The target was adenine phosphoribosyltransferase, represented by this sequence: MLYPEGSNVLIVDDILATGGTAKSAAKLVERIGGRVVGFVFLASLEFLNGRKEIANYPHHALLTYD

The starting design was an 88-residue minibinder: MSEEEEELLAGLNFIIVFTPDGVEIIFPPDVPASERKKLLEALRRALESSLEWIESLPEKSEKIMEAYEAIERALEAVEELLEEEEEQ

This is the structural model for those sequences.
């Protein structure tokens, strides 16, 4: 098992909605010493404005829904 | 939303860890082994889309280029795993 301390981490999730789950995952990674280099999602529900919660990280979604 | 898009969205939650020794892809704990290939294919498409997005940007910050390199390494690892799933 690789330790995230001192490691770069790419977080991948199925949906970016309000951004709460994404932000919590980044906080967890950072708490244990990892560095979040970005997020990749299958889809983003744009009308929920979740991108605002992770604006300071690179992030992209394959599909977008308004 | 098509049935294919719904199936794609239902199964994707990864963490990808980068160390000097390599790339580790950590699958979600609730994904059955029989569905791993489908998830890897979805991940490949999302990673490819992310590379294309960055390539289209008029300016690329240091943070963006770091993400690009990470995504390239992740895509190589995903493609390698998919090749293993197709062979014995």
């Amino acid at each position: 098992m690789l330790y995230p301390e001192g490691s770069n981490v790419l977080i991948v999730d199925d949906i970016l909605a309000t951004g709460g789950t994404a932000k919590s995952a980044a906080k967890l990674v950072e708490r244990i010493g990892g560095r979040v280099v970005g997020f990749v999602f299958l889809a983003s529900l744009e009308f929920l404005n979740g991108r605002k919660e992770i604006a300071n990280y690179p992030h992209h979604a394959l599909l977008t829904y308004d | 939303m098509s049935e294919e898009e719904e199936e794609l969205l239902a199964g994707l939650n990864f963490i990808i860890v980068f160390t000097p020794d390599g790339v580790e892809i950590i699958f979600p704990p609730d994904v059955p082994a029989s569905e791993r290939k489908k998830l890897l294919e979805a991940l490949r498409r999302a990673l490819e889309s992310s590379l294309e997005w960055i390539e289209s940007l008029p300016e690329k910050s240091e943070k963006i280029m770091e993400a690009y390199e990470a995504i390239e390494r992740a895509l190589e690892a995903v493609e390698e795993l998919l090749e293993e799933e197709e062979e014995q």

The site centred on a target strand running from Asn8 to Asp13. The binder's first strand paired with it through backbone hydrogen bonds, while its second and third helices reached target residues including Leu42, Pro58 and His60. All structures and outcomes described here were computed, and none was tested experimentally. Each trial made one substitution in the incumbent, the best design up to that point.

## Trial 1: Phe18 to Val

Phe18, in the binder's first strand, made a backbone hydrogen bond with target Asn8 and lay against Asn8, Val9 and Leu10. With valine there, the design was predicted to bind better and became the incumbent. Val18 kept the hydrogen bond but gave up the packing, so the contacts did not explain the gain. Valine's preference for strand conformations may have helped.

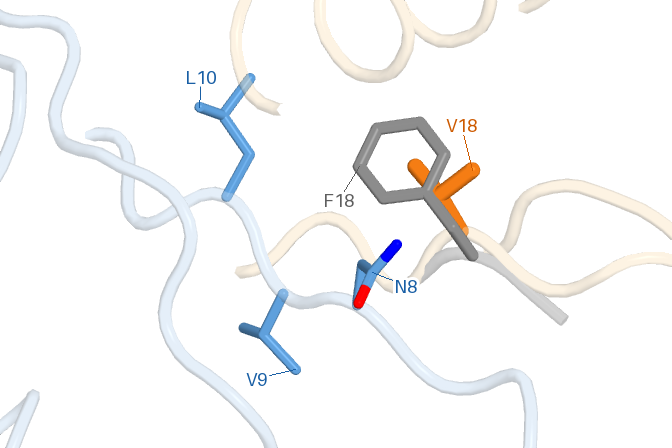
Phe18 (gray) to Val (orange), with target Asn8, Val9 and Leu10 in blue. Each close-up shows one of several predicted models, with close polar atoms joined by dashes; some don't hold up in repeat predictions, and the text doesn't count them.

## Trial 2: Asn13 to Val

Asn13, at the start of the same binder strand, only grazed target Val12 and Asp13. Valine left predicted binding about the same and was not kept. It rested against target Asp13, a contact that apparently added little.

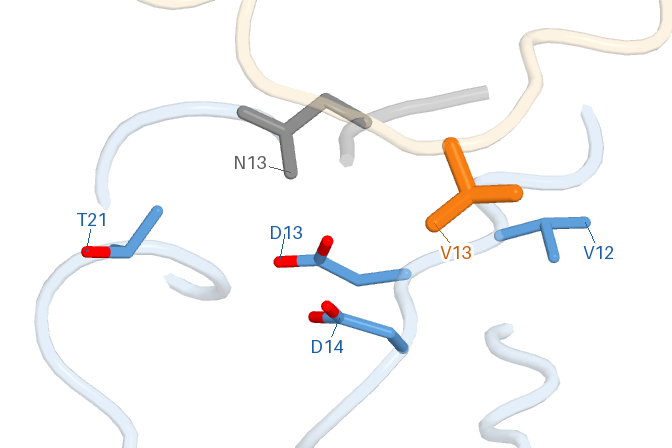
Asn13 to Val, with target Val12, Asp13, Asp14 and Thr21.

## Trial 3: Leu9 to Arg

Leu9, in the binder's first helix, touched target Asp14 and Leu42. The arginine variant was predicted to bind about as well, and the incumbent stayed. Arg9 found no lasting partner, but binder Glu4, Glu5 and Glu7 met target Ile32, Leu2 and Leu28, respectively. The helix seemed to have traded one set of contacts for another.

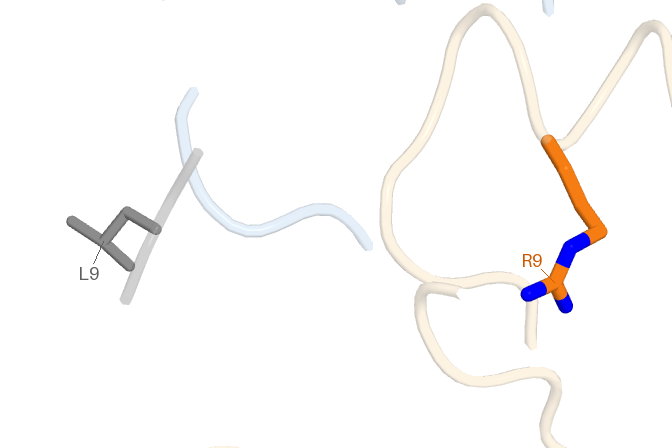
Leu9 to Arg, with the old binder laid onto the new pose and no target residue close enough to draw.

## Trial 4: Thr19 to Arg

Thr19, in the binder's first strand, sat against Ser7 in a target loop. Arginine improved predicted binding and was carried forward. It retained the Ser7 contact, while farther along the interface binder Leu12 met target Ile11 and Asp13, and binder Asn13 gained a backbone hydrogen bond with target Val12. No new salt bridge appeared, so the benefit may have come from a better seated strand.

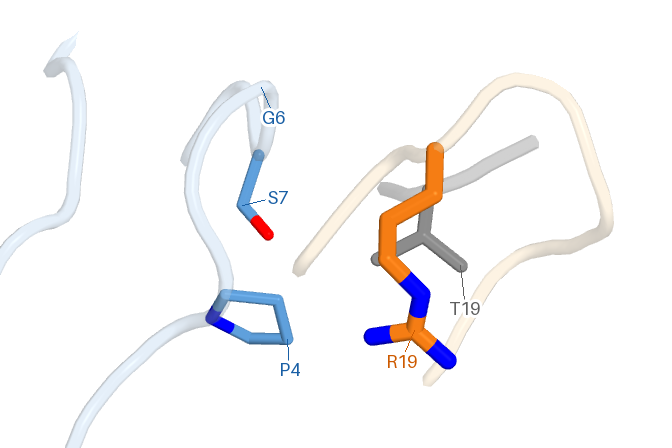
Thr19 to Arg, beside target Pro4, Gly6 and Ser7.

## Trial 5: Ala67 to Arg

Ala67, in the binder's third helix, pressed against target Pro58. The arginine variant was predicted to bind far worse and was discarded. It could not be placed reliably on the target, leaving its contacts unknown. A long, charged side chain probably could not fit where a methyl group had sufficed.

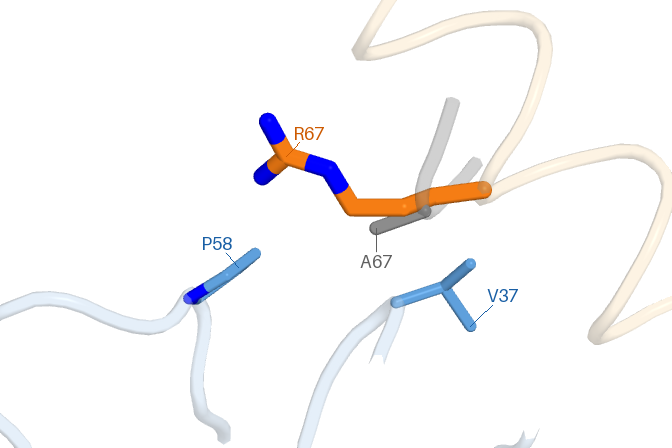
Ala67 to Arg, with target Val37 and Pro58.

## Trial 6: Glu66 to Asp

The neighbouring binder residue, Glu66, formed a salt bridge with target Arg35. Shortening it to aspartate made no appreciable difference to predicted binding, so glutamate remained. Asp66 preserved the bridge and lay against Arg35, suggesting that either acid could reach. New contacts from binder Asn13 to target Asp13 and binder Ile15 to target Tyr3 brought no evident benefit.

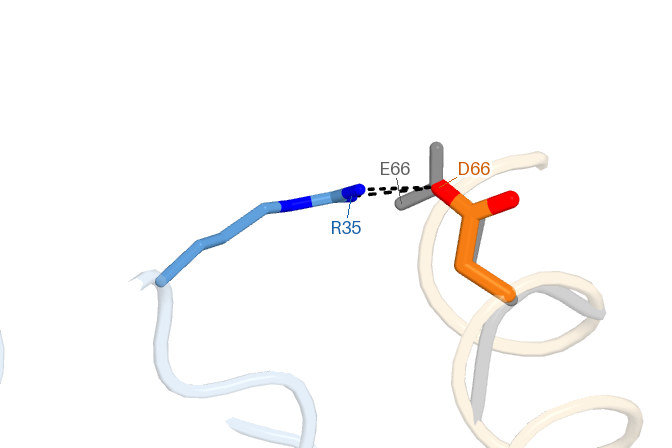
Glu66 to Asp, beside target Arg35.

## Trial 7: Ile64 to Met

Ile64, also in the binder's third helix, touched target Pro58. With methionine, the design was predicted to bind neither better nor worse, and the incumbent stood. Met64 met the same proline, which apparently accepted either a branched or a flexible hydrophobic partner here.

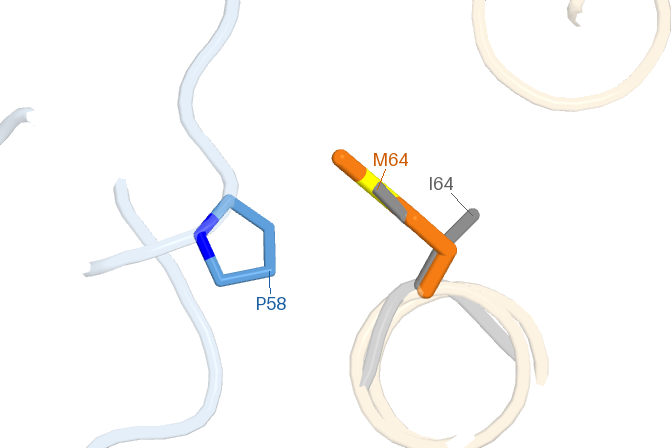
Ile64 to Met, beside target Pro58.

## Trial 8: Met1 to Ile

The binder's N-terminal Met1 lightly brushed the target's own Met1 and Ile32. The isoleucine variant was predicted to bind worse and was dropped. Ile1 lay against target Tyr65, while binder Glu5 met target Leu63 and binder Leu9 met target Leu42 and Ala43. Glu5 lost its contact with target Leu28 and its salt bridge with Arg31, and binder Leu8 left target Ser24. The first helix appeared to have moved to a less favorable position.

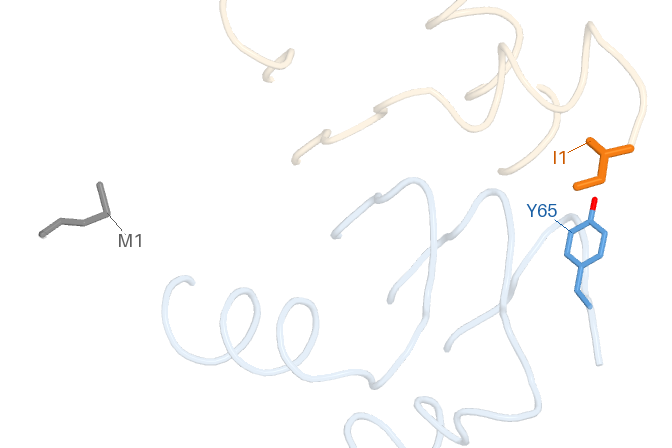
Met1 to Ile near target Tyr65, with the old binder laid onto the new pose.

## Trial 9: Ala42 to Leu

In the binder's second helix, Ala42 contacted the target's Leu42. Predicted binding was essentially unchanged by leucine, so alanine stayed. The larger side chain found only the same partner, which may explain why extra hydrophobic bulk offered no advantage.

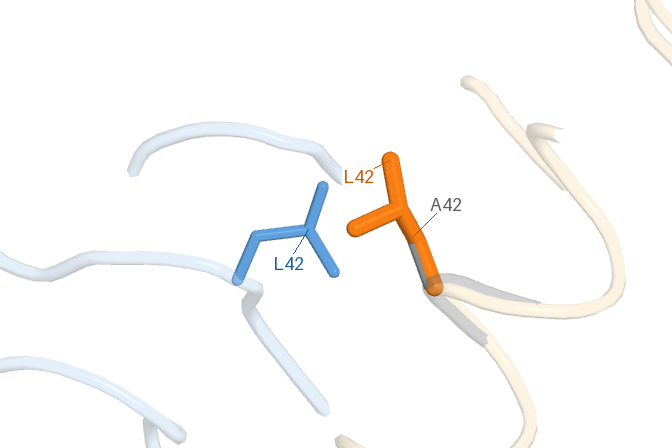
Binder Ala42 to Leu, beside target Leu42.

## Trial 10: Asn13 to Leu

Binder Asn13 by now made a backbone hydrogen bond with target Val12 and a hydrogen bond to Asp13. The leucine variant was predicted to bind better and became the incumbent. Leu13 kept the backbone bond and exchanged the other for packing against target Val12, Asp13, Asp14 and Leu42. Binder Arg19 also reached target Pro4.

Because valine had not helped here, leucine's longer reach probably mattered more than hydrophobicity alone. The comparison was imperfect, however, since valine had been tried before Arg19 was present.

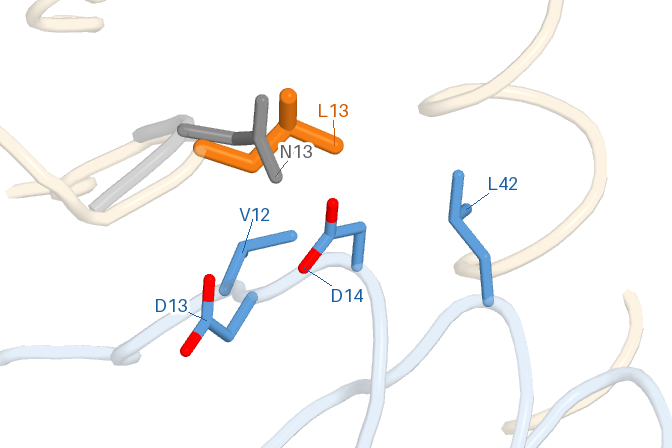
Asn13 to Leu, with target Val12, Asp13, Asp14 and Leu42.

## Trial 11: Glu5 to Val

Glu5, in the binder's first helix, lay against target Leu28 and formed a salt bridge with Arg31. Valine made predicted binding worse and was rejected. Val5 had no persistent target contact, and binder Met1 and Leu9 lost target Leu28, although binder Leu8 gained it. The salt bridge had probably helped position the helix.

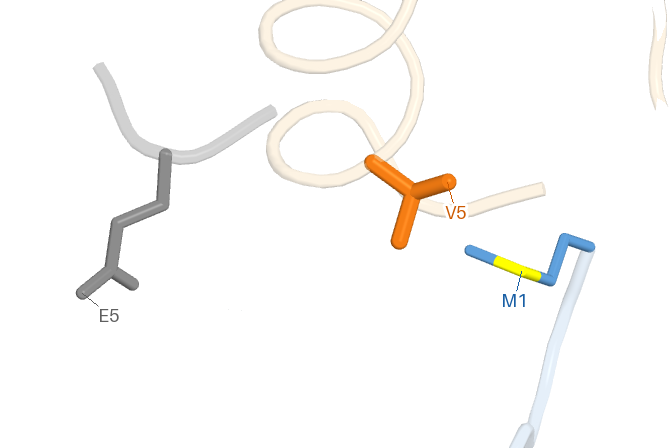
Glu5 to Val near target Met1, with the old binder laid onto the new pose.

## Trial 12: Met1 to Leu

In this incumbent, binder Met1 rested on target Leu28. The leucine variant was predicted to bind similarly and was not adopted. Leu1 preserved that contact, and binder Leu8 gained one with target Thr21. Leucine may have mimicked methionine better than the beta-branched isoleucine had, though they were tried in different incumbents.

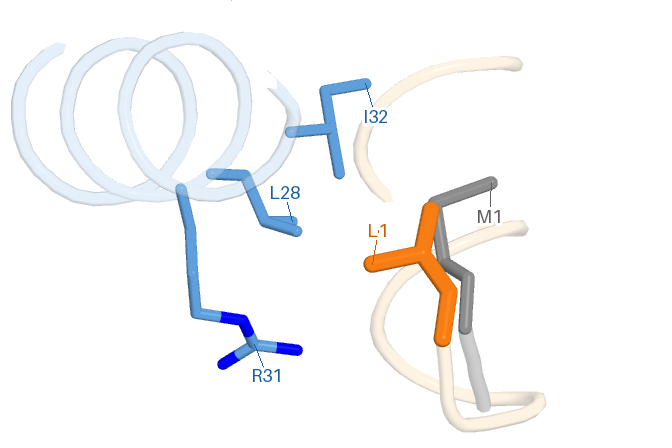
Met1 to Leu, with target Leu28, Arg31 and Ile32.

## Trial 13: Glu66 to Pro

Binder Glu66 still held its salt bridge with target Arg35. Proline left predicted binding about level, and the incumbent was retained. Pro66 lost the bridge but nestled against target Arg35 and Val37, while binder Trp53 reached target Pro58. The new packing may have offset the lost charge pair, and a position early in the helix may have made proline tolerable.

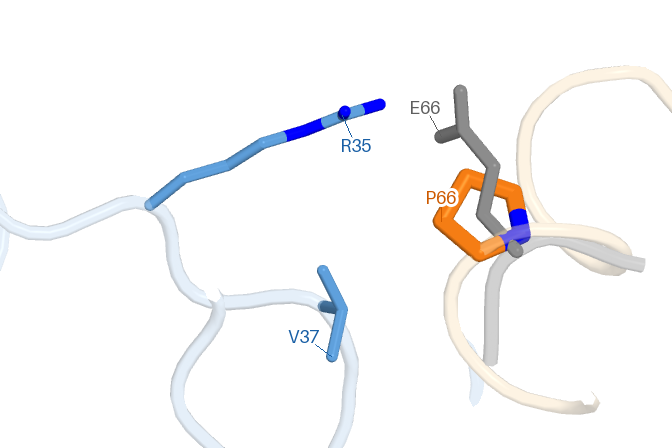
Glu66 to Pro, with target Arg35 and Val37.

## Trial 14: Glu5 to Asp

Binder Glu5, the partner of target Leu28 and Arg31, was shortened to aspartate. This design was predicted to bind about as well, so glutamate stayed. Asp5 maintained both the packing and the salt bridge. Set beside the valine result, this suggested that negative charge mattered more than side-chain length.

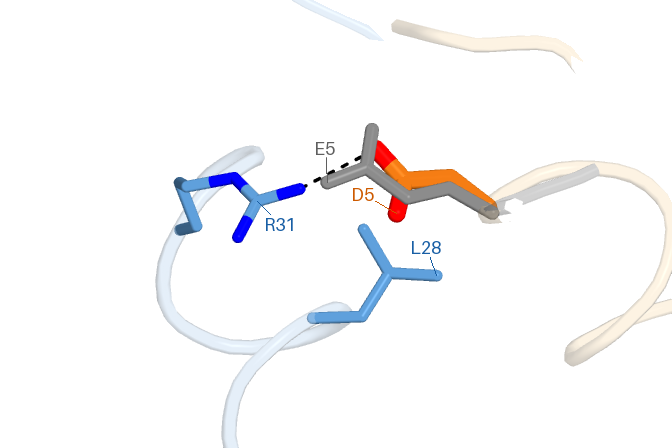
Glu5 to Asp, with target Leu28 and Arg31.

## Trial 15: Ile15 to Met

Ile15, in the binder's first strand, made only glancing contact with target Tyr3, Val9 and Leu10. With methionine the design was predicted to bind worse, and isoleucine was kept. Met15 did settle against target Val9, so the contacts offered no clear explanation. Losing a beta-branched residue may have made the pairing strand less stable.

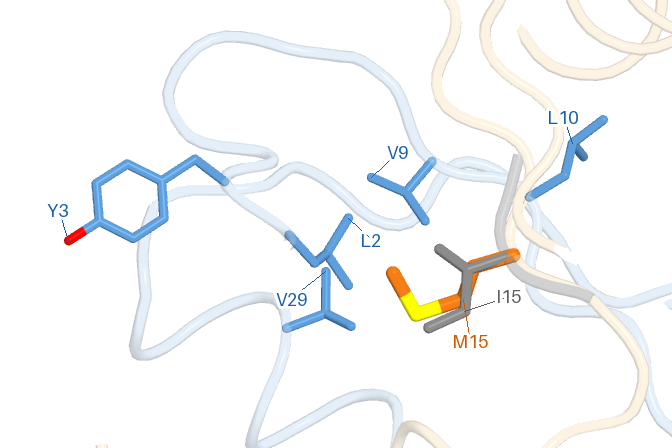
Ile15 to Met, with target Leu2, Tyr3, Val9, Leu10 and Val29.

## Trial 16: Lys63 to Arg

Lys63, in the binder's third helix, donated a hydrogen bond to the backbone of target Asn56. Arginine produced no clear change in predicted binding and was not kept. Arg63 bonded instead to the backbone of target Val36 and touched Pro58, but also approached the positively charged target Arg35. Repulsion may have cancelled any gain from packing.

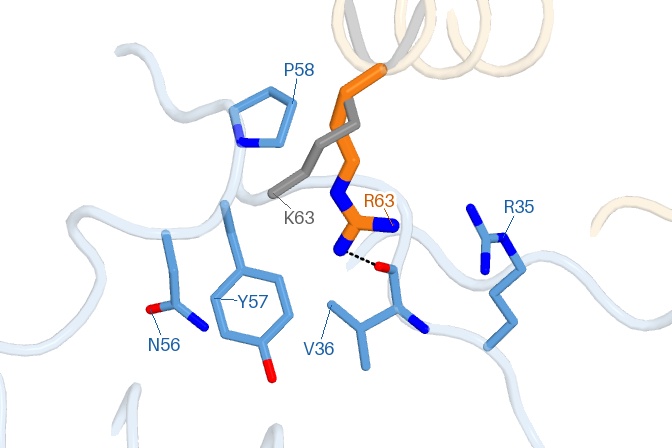
Lys63 to Arg, with target Arg35, Val36, Asn56, Tyr57 and Pro58.

## The final design and its lessons

The best design carried Phe18 to Val, Thr19 to Arg and Asn13 to Leu. It was predicted to bind far better than the starting design, with a confidently modelled interface.

Its sequence was: MSEEEEELLAGLLFIIVVRPDGVEIIFPPDVPASERKKLLEALRRALESSLEWIESLPEKSEKIMEAYEAIERALEAVEELLEEEEEQ

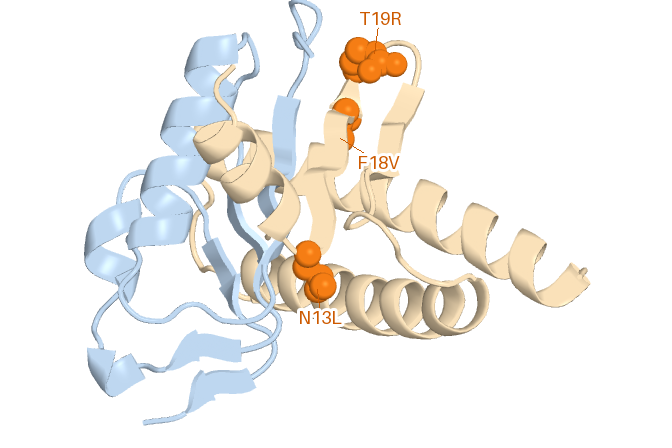
The final complex, with the target pale blue, the binder pale orange and the substituted side chains as orange spheres.

The predictions favored a binder strand paired with target Asn8, Leu10 and Val12, and every retained substitution lay in that strand. They preferred leucine at binder position 13, reaching target Val12 and Leu42, beta-branched residues at 15 and 18, and arginine at 19 beside target Pro4 and Ser7.

The helices supplied the flanking contacts. The predictions favored an acid at binder position 5, facing target Arg31, and alanine over arginine at 67, against target Pro58. Binder Phe14, Ile16, Leu43 and Ile71 covered target Val12 or Leu10, and binder Ser49, Ser50 and Trp53 met target His60, though none of these was varied. Binder positions 9, 42, 63, 64 and 66 tolerated the substitutions tried without benefit. The choices to avoid, by these predictions, were isoleucine at position 1, valine in place of the acid at 5, methionine at 15 and, above all, a bulky, charged residue at 67.